Scientist: The target is a YCII-related domain-containing protein from Chlorellaceae, possibly just one domain of it. The site spans a helix, a strand and nearby loops, and the binder is a nanobody.

The target sequence is: MQASAASGNTYHVLQYKFVPDMETKRAPVRQAHLDYLKNLADEKKLAMGGALVEPLDSSLLIFRNISKEEVEKIAVEDPYTKGDLVAEWTVRRYMRVVGDAE

The starting nanobody is: QVQLQESGGGLVQAGGSLTLSCAVSGLVSTIETVGWFRQAPGKEREFVAAILISIGYTYYTDSVKGRFTISRDNAKNTVFLQMNSLKPEDTAVYYCAASRTSTYSKNPTEDYFDYWGQGTQVTVSS

A model of the two together, with the target as the first chain:
């Protein structure tokens, strides 16, 4: 099943895995990261963004109606990535089958 | 199926240069990340460099930064590793690797990559 056939929207998932001690290390850049994400949400590009907690070790960001290339650029320009706080990231196409993402 | 074929290895004097090529064939459109690993005698295979095919973003292991450059020619489905200022410790078999996922890691391991070439020998003499 193709994503366009299921919903008309396209989605990509950006997953971060954080460096050890992220809660402490992110302090000087956390606000810049949150502002970065808010702008992407205001532009209707970021549908949902957040961190996995207990423990705080990763993030899941769901993008809507932008290309894989644009998500890659978002990842490399993120204050967390530039701050060397992201141990790894991946981008994959995501097929939304259910759920309110508008 | 994806196939990777390295070329350009050989013998070179310390301080010299070589360019390695990795030709990608088969289901090329499924490949998102291409990289190079190397394995010296008696050592484990280690990450050298990688490139995101679509946007050209590159990342390197610390020991080669400033000396090695990874690049791509998407029209020819080929990735290159330009190796300058070569040192005897760069002597290794160099492997091309590819992933179906757009990926970055500070410390990439072999399991990030789905496909592997057969390797090409680089020997740097003093």
């Amino acid at each position: 099943m193709q994503a366009s056939a299921a919903s008309g929207n396209t989605y990509h998932v950006l997953q971060y895995k954080f460096v050890p001690d992220m809660e402490t290390k992110r302090a000087p850049v956390r606000q810049a990261h949150l502002d970065y994400l808010k702008n992407l949400a205001d532009e209707k590009k970021l549908a949902m963004g957040g961190a996995l907690v207990e423990p705080l070790d990763s993030s899941l960001l769901i993008f809507r109606n932008i290309s894989k290339e644009e998500v890659e650029k978002i990842a490399v320009e993120d204050p967390y990535t530039k701050g060397d706080l992201v141990a790894e990231w991946t981008v994959r196409r995501y097929m939304r089958v259910v759920g309110d993402a508008e | 199926q994806v196939q990777l074929q390295e070329s350009g290895g050989g013998l070179v004097q310390a301080g010299g240069s070589l360019t390695l090529s990795c030709a990608v064939s088969g289901l090329v459109s499924t490949i998102e990340t291409v990289g190079w690993f190397r394995q010296a005698p008696g050592k484990e295979r280690e990450f050298v460099a990688a490139i995101l095919i679509s946007i050209g973003y590159t990342y390197y292991t610390d020991s080669v930064k400033g000396r090695f450059t990874i690049s791509r020619d998407n029209a020819k489905n080929t990735v290159f590793l330009q190796m300058n200022s070569l040192k005897p410790e760069d002597t290794a078999v160099y492997y091309c690797a590819a992933s179906r996922t757009s990926t970055y890691s500070k410390n990439p391991t072999e399991d990030y990559f789905d496909y592997w070439g057969q390797g090409t020998q680089v020997t740097v003499s003093s």

Colleague: All structures and binding outcomes here are computed, and none comes from an experiment. Numbering runs sequentially along each chain, without an antibody scheme. Each round edits the parent, meaning the best binder so far.

Scientist: Does p.Tyr57Phe + p.Thr101Ile + p.Thr103Ser make the binder stick better?

Colleague: Yes, predicted binding improves, and this becomes the parent. In the binder's CDR2 loop, Phe57 still lies against target Val76, and in CDR3, Ile101 keeps the contact with target Thr90. Binder position 103 trades a hydrogen bond to the backbone of target Trp89 for packing against Thr90. Removing hydroxyls at 57 and 101 may make those side chains easier to bury, but no edit can be credited alone.

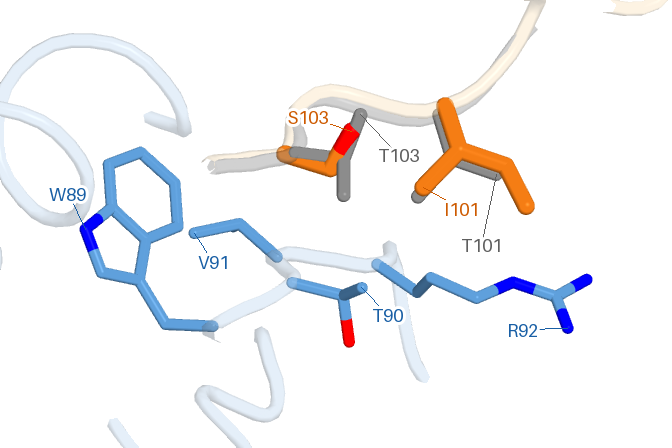
Edits p.Thr101Ile + p.Thr103Ser, with old side chains gray, new ones orange, and target Trp89, Thr90, Val91 and Arg92 blue. The close-ups each come from a single predicted structure, whose polar contacts are dashed; the text counts only contacts that most of the models share.

Scientist: Tell me what p.Lys106Arg does to affinity.

Colleague: It leaves predicted affinity about unchanged, so the parent stays. Like the lysine, binder Arg106 forms a salt bridge with target Asp84 and a backbone hydrogen bond with target Ala87. It gives up packing on Asp84 and a hydrogen bond to that residue's backbone, apparently at little cost.

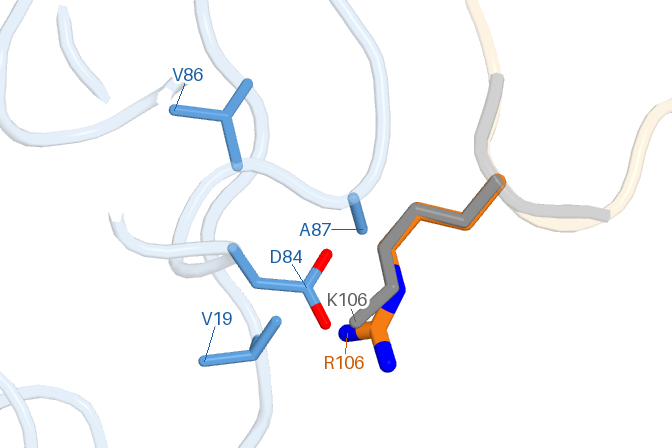
Edit p.Lys106Arg beside target Val19, Asp84, Val86 and Ala87.

Scientist: Does p.Tyr112Lys compromise binding relative to the parent?

Colleague: No, it is a predicted improvement and is carried forward. Binder Tyr112, in CDR3, hydrogen-bonds to target Glu88, whereas Lys112 makes a salt bridge with it. A positive charge probably suits that carboxylate better than a neutral hydroxyl does.

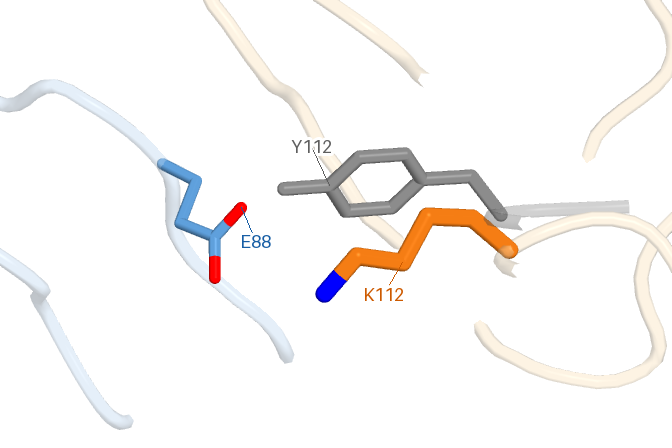
Edit p.Tyr112Lys beside target Glu88.

Scientist: Following p.Leu52Phe + p.Ser54Trp + p.Ser103Ala, how does the binder compare with the parent?

Colleague: It is predicted to bind far worse. In CDR2, binder Ser54 rests on target Glu69 and hydrogen-bonds to Glu72 of the same helix; tryptophan loses that bond and only grazes Glu69. Binder Phe52 and Ala103 keep their predecessors' partners, but the Ile101 contact with target Thr90 and the Lys112 salt bridge disappear. Added bulk in CDR2 may unsettle the wider interface.

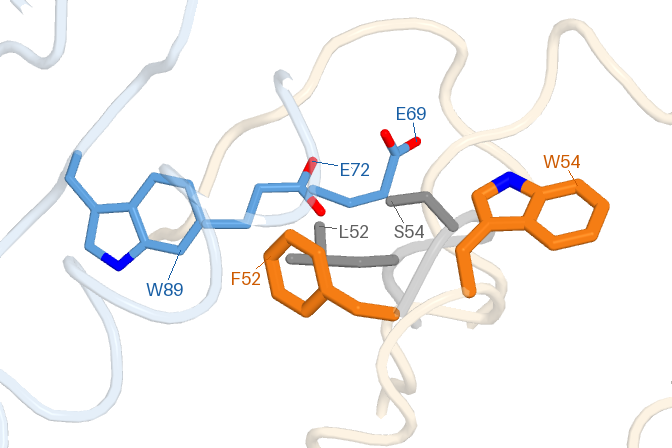
Edits p.Leu52Phe + p.Ser54Trp with target Glu69, Glu72 and Trp89.

Scientist: Does p.Glu32Asp + p.Leu52Trp + p.Ser103Arg give a tighter hold?

Colleague: No, modelled binding gets worse. Binder Asp32, in CDR1, retains the salt bridge to target Lys68, and Arg103 still meets target Thr90. Binder Trp52 reaches beyond target Trp89 to Glu72 and Val76 as well. With packing gained, the contacts do not explain the decline.

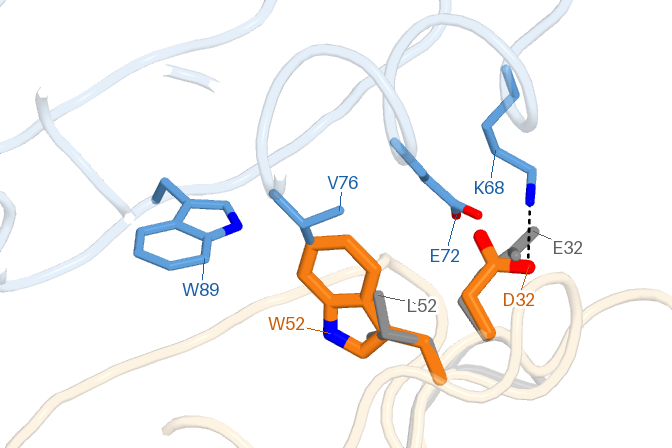
Edits p.Glu32Asp + p.Leu52Trp with target Lys68, Glu72, Val76 and Trp89.

Scientist: What does p.Lys106Arg do to affinity now that the parent carries Lys112?

Colleague: Computed affinity again stays level, and the edit is set aside. This time binder Arg106 loses both the salt bridge and the hydrogen bond to target Asp84, while holding on to target Ala87. That suggests the Asp84 contacts are dispensable.

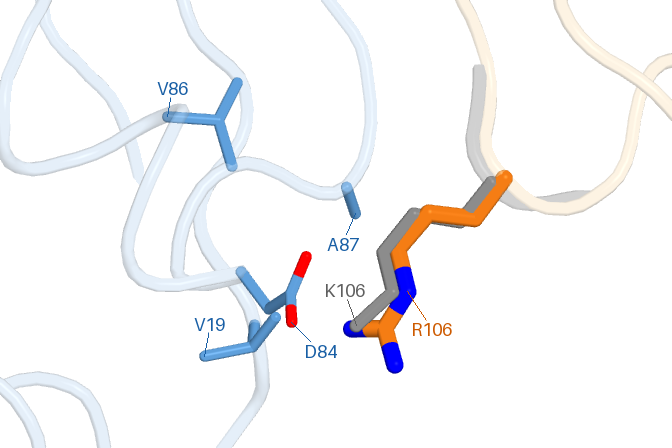
Edit p.Lys106Arg with target Val19, Asp84, Val86 and Ala87.

Scientist: Does p.Leu52Val weaken binding?

Colleague: No, predicted binding improves, and Val52 joins the parent. Binder Leu52 leans on target Trp89, while the shorter valine only brushes it and target Glu72. Binder Phe57 now also reaches Trp89, so trimming one side chain may let a neighbouring ring settle against the target's tryptophan.

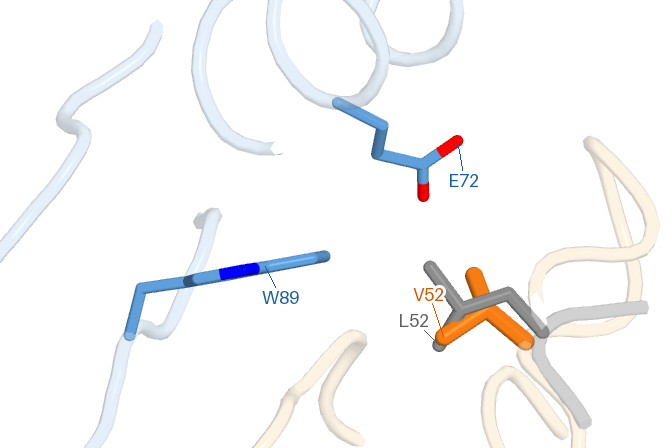
Edit p.Leu52Val beside target Glu72 and Trp89.

Scientist: After p.Ser54Val + p.Ile55Leu + p.Ile101Tyr, how does the binder compare?

Colleague: It is expected to bind far worse. In the parent, binder Ser54 and Ile55 sit on the target helix, and Ile101 covers target Thr90 and Arg92. The edited binder cannot be placed reliably, so there are no new contacts to interpret. Valine lacks the hydroxyl that bonds to target Glu72, but that is only one possible cause.

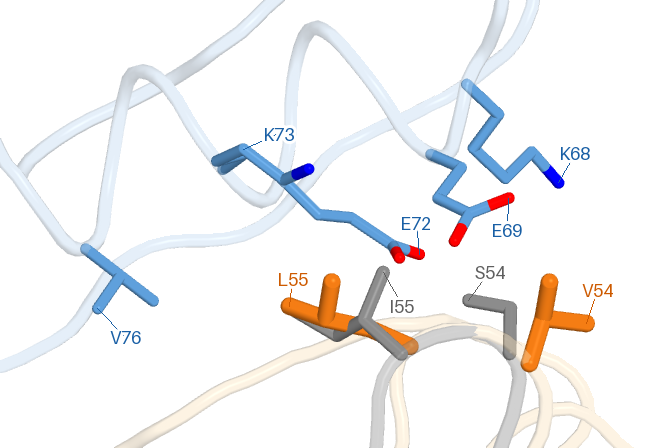
Edits p.Ile55Leu + p.Ser54Val with target Lys68, Glu69, Glu72, Lys73 and Val76.

Scientist: Does p.Ile55Pro make the binder stick better?

Colleague: No, it makes predicted binding much worse. Binder Pro55 touches target Glu69, Glu72 and Lys73 just as isoleucine does. However, neighbouring Ser54 switches its hydrogen bond from target Glu72 to Glu69, and binder Glu32 stops packing against target Lys68. Proline restricts the backbone and may reshape CDR2.

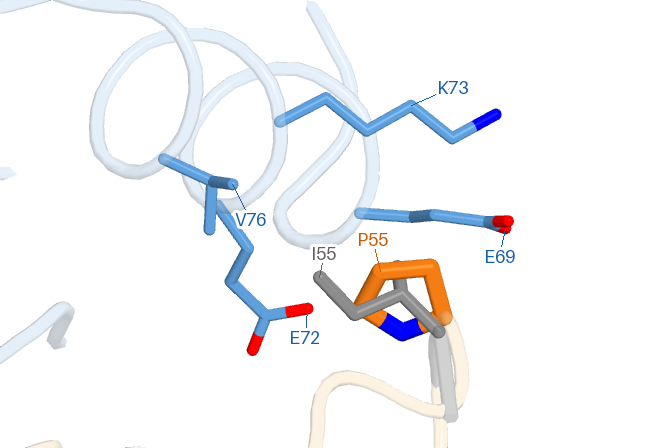
Edit p.Ile55Pro beside target Glu69, Glu72, Lys73 and Val76.

Scientist: Tell me what p.Glu32Gly + p.Ile101Leu + p.Ser102Met does to affinity.

Colleague: It lowers predicted affinity. Binder Ser102 links the target's helix and strand, hydrogen-bonding to Glu72 and pairing backbones with Val91. Methionine does neither and lies against target Glu88. Binder Gly32 loses the salt bridge to target Lys68, and Leu101 keeps only target Arg92. Binder Ser103 now pairs with the backbone of target Trp89, suggesting CDR3 has slipped along the strand, though the edits' effects cannot be separated.

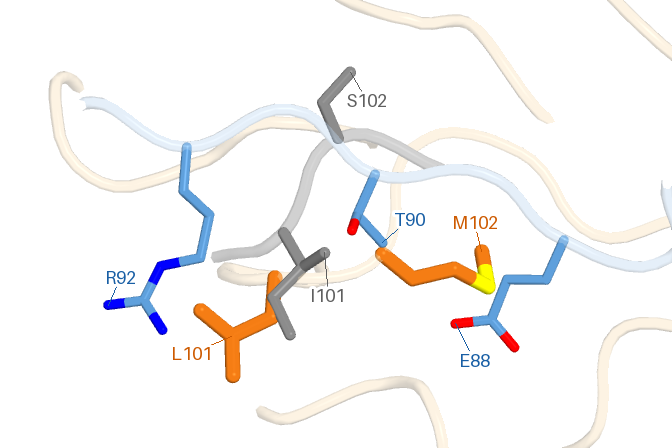
Edits p.Ser102Met + p.Ile101Leu near target Glu88, Thr90 and Arg92, with the old binder laid onto the new pose.

Scientist: Does p.Lys106His compromise binding?

Colleague: No, it roughly matches the parent in the prediction, and lysine stays. Binder His106 gives up the salt bridge to target Asp84 and hydrogen-bonds to the backbone of target Val86. Its backbone pairing with target Ala87 persists, which may be why different side chains fit here.

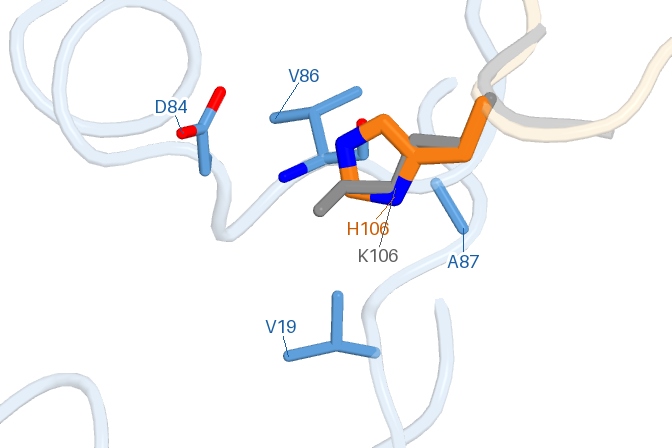
Edit p.Lys106His beside target Val19, Asp84, Val86 and Ala87.

Scientist: Following p.Ser102Asn, how does binding compare with the parent's?

Colleague: It is predicted to be worse. This round isolates binder position 102: asparagine loses the bonds to target Glu72 and Val91 and merely skims target Glu88 and Thr90. Being polar seems insufficient here, and serine's small size probably matters too.

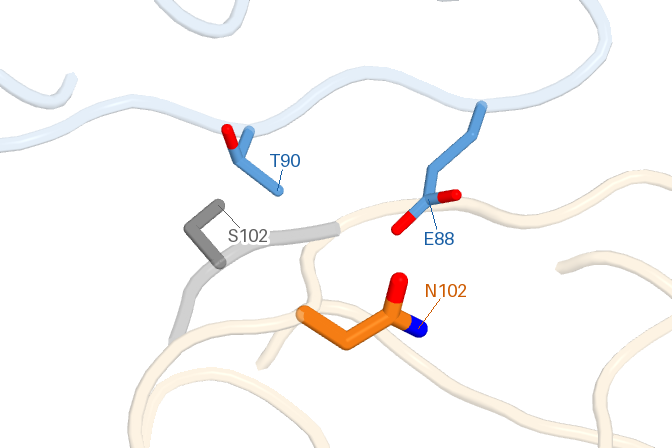
Edit p.Ser102Asn near target Glu88 and Thr90, with the old binder laid onto the new pose.

Scientist: Does p.Ile101Val + p.Ser102Val + p.Tyr104Val help the binder stick?

Colleague: No, computed binding is far worse. Binder Val102 and Val104 preserve the backbone bonds to target Val91 and Trp89, but the hydrogen bond from 102 to target Glu72 is gone. Binder Val101 loses target Thr90, and binder Lys106 loses its salt bridge. Backbone pairing alone appears inadequate; the missing serine hydroxyl and aromatic ring could both contribute.

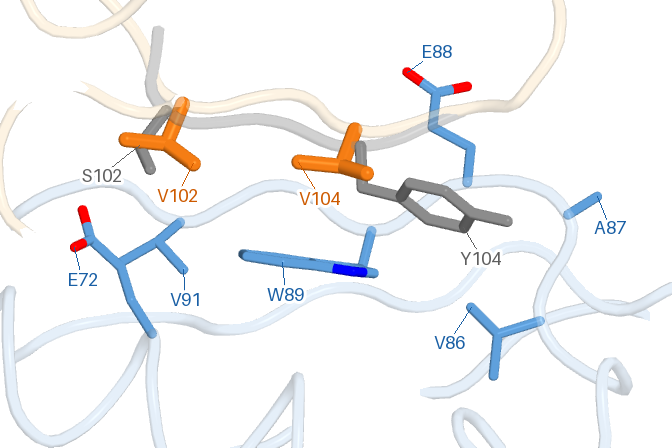
Edits p.Ser102Val + p.Tyr104Val with target Glu72, Glu88, Trp89 and Val91 among the residues drawn.

Scientist: What does p.Tyr104Pro do to affinity?

Colleague: It lowers predicted affinity sharply. Binder Tyr104 lies against target Trp89 and pairs with its backbone, while proline makes only glancing contact with target Ala87 and Glu88. Binder Ser103 takes over the pairing, but Ser102 loses its bond to target Glu72. Proline has neither an amide hydrogen nor an aromatic ring, which likely makes it a poor partner for this strand.

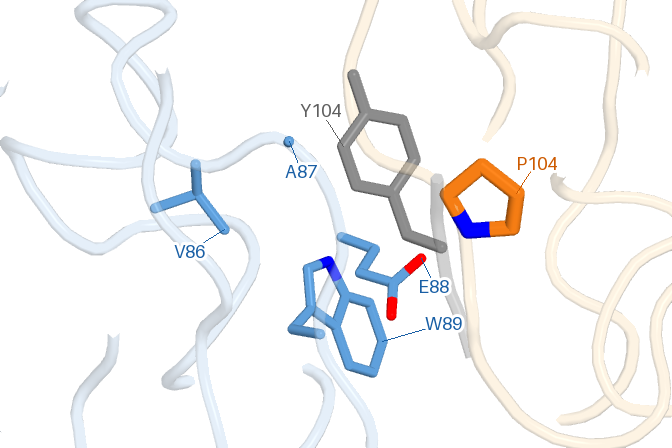
Edit p.Tyr104Pro beside target Val86, Ala87, Glu88 and Trp89.

Scientist: Does p.Ser103Ala cost any binding?

Colleague: No, modelled binding is about equal, and the parent stands. Binder Ser103 rests on target Thr90, whereas alanine only lightly touches Thr90 and its neighbour Trp89. This hydroxyl seems to contribute little.

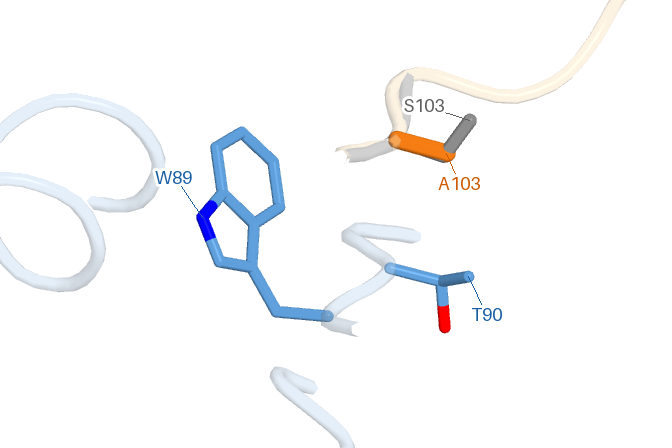
Edit p.Ser103Ala beside target Trp89 and Thr90.

Scientist: With p.Ser54Ala + p.Tyr104Glu + p.Ser105His, how does the binder compare?

Colleague: It is predicted to bind much worse. Binder Ala54 cannot hydrogen-bond to target Glu72 as serine does, and Phe57 leaves target Trp89. Binder His105 keeps the contact with target Glu88, and Glu104 holds Trp89, even adding a hydrogen bond. The lost hydroxyl at 54, or an acid replacing a ring on this already acidic surface, could be responsible.

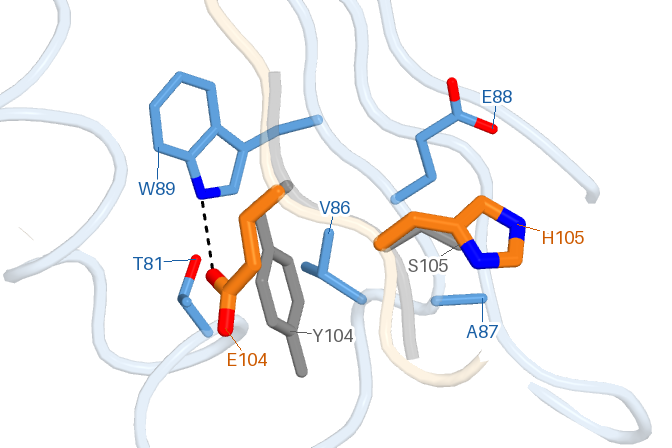
Edits p.Tyr104Glu + p.Ser105His with target Thr81, Val86, Ala87, Glu88 and Trp89.

Scientist: Does p.Glu32Gln make it stick better?

Colleague: No, predicted binding stays roughly where it is, so glutamate remains. Binder Glu32 forms a salt bridge with target Lys68 but also sits near the like charge of target Glu72. Neutral glutamine hydrogen-bonds to Lys68, so lost attraction and relieved repulsion may cancel.

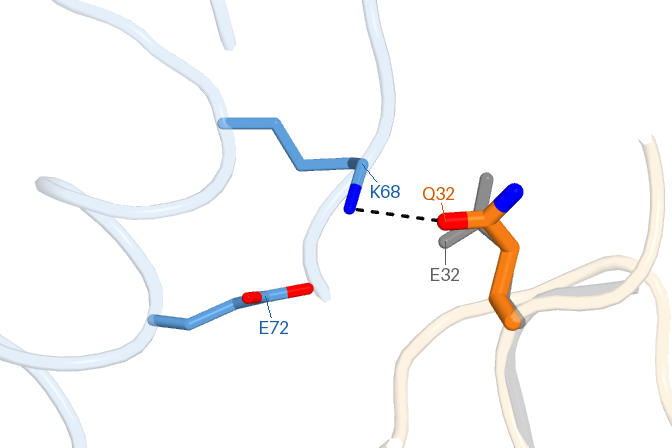
Edit p.Glu32Gln beside target Lys68 and Glu72.

Scientist: Tell me what p.Val52Thr + p.Lys106Arg + p.Lys112Gln does to affinity.

Colleague: It lowers computed affinity. Binder Gln112 loses the salt bridge to target Glu88, Thr52 remains at the fringe of target Trp89, and Ser54 loses its bond to target Glu72. Binder Arg106 keeps target Ala87 without bridging to Asp84. Since arginine alone is neutral in earlier parents, the other edits are likelier causes.

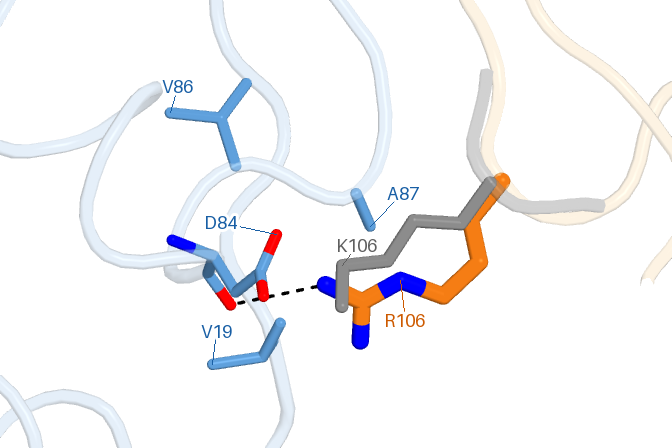
Edit p.Lys106Arg near target Val19, Asp84, Val86 and Ala87.

Scientist: Does p.Phe57Tyr + p.Lys106Leu + p.Lys112Trp compromise binding?

Colleague: Yes, predicted binding suffers. Binder Tyr57 keeps target Val76 but loses Trp89, and binder Leu106 retains only target Ala87. Binder Trp112 replaces the salt bridge with packing against target Glu88 and Thr90. That fits a preference for positive charge at 112, although this round does not isolate it.

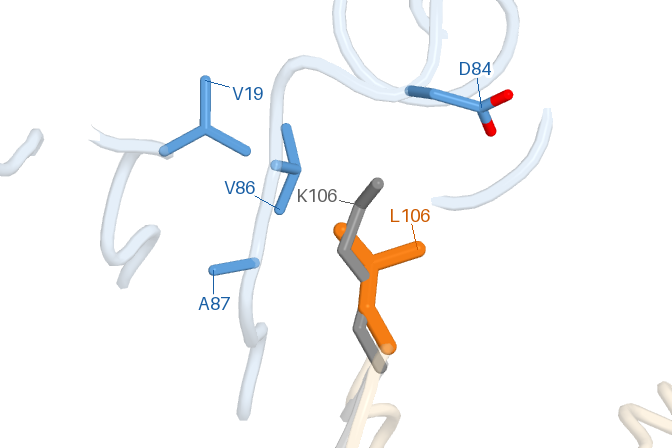
Edit p.Lys106Leu beside target Val19, Asp84, Val86 and Ala87.

Scientist: Which design is best overall?

Colleague: The one carrying p.Leu52Val + p.Tyr57Phe + p.Thr101Ile + p.Thr103Ser + p.Tyr112Lys. It is predicted to bind far better than the start, with a confidently modelled interface.

Its sequence is: QVQLQESGGGLVQAGGSLTLSCAVSGLVSTIETVGWFRQAPGKEREFVAAIVISIGFTYYTDSVKGRFTISRDNAKNTVFLQMNSLKPEDTAVYYCAASRISSYSKNPTEDKFDYWGQGTQVTVSS

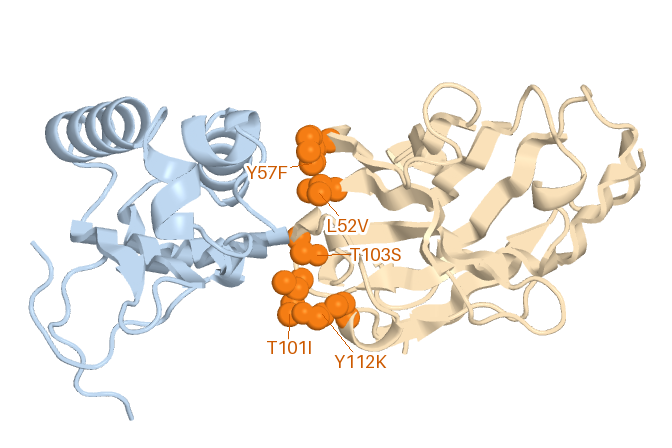
The whole final complex, with the target pale blue, the binder pale orange, and side chains that differ from the start as orange spheres.

Scientist: What does this target want from a binder?

Colleague: The predictions favor a CDR3 running along the target strand, with binder positions 102, 104 and 106 pairing backbones with target Val91, Trp89 and Ala87. They favor small serines at binder 54 and 102, both bonding to target Glu72, and a positive lysine at 112 facing target Glu88.

For packing, they favor binder Ile55 on the helix and a compact Val52 beside Phe57, whose ring meets target Val76 and Trp89. Binder Ile101 covers target Thr90 and Arg92, and aromatic Tyr104 lies on target Trp89, though the side-chain preferences at 57, 101 and 104 rest largely on combined edits. The binder tolerates glutamine at 32, alanine at 103, and arginine or histidine at 106.

The predictions argue against proline at binder 55 or 104 and larger side chains at 102. Less certainly, because those edits come in groups, they also disfavor bulky rings at 52, replacing Ser54, and removing the charge at 112.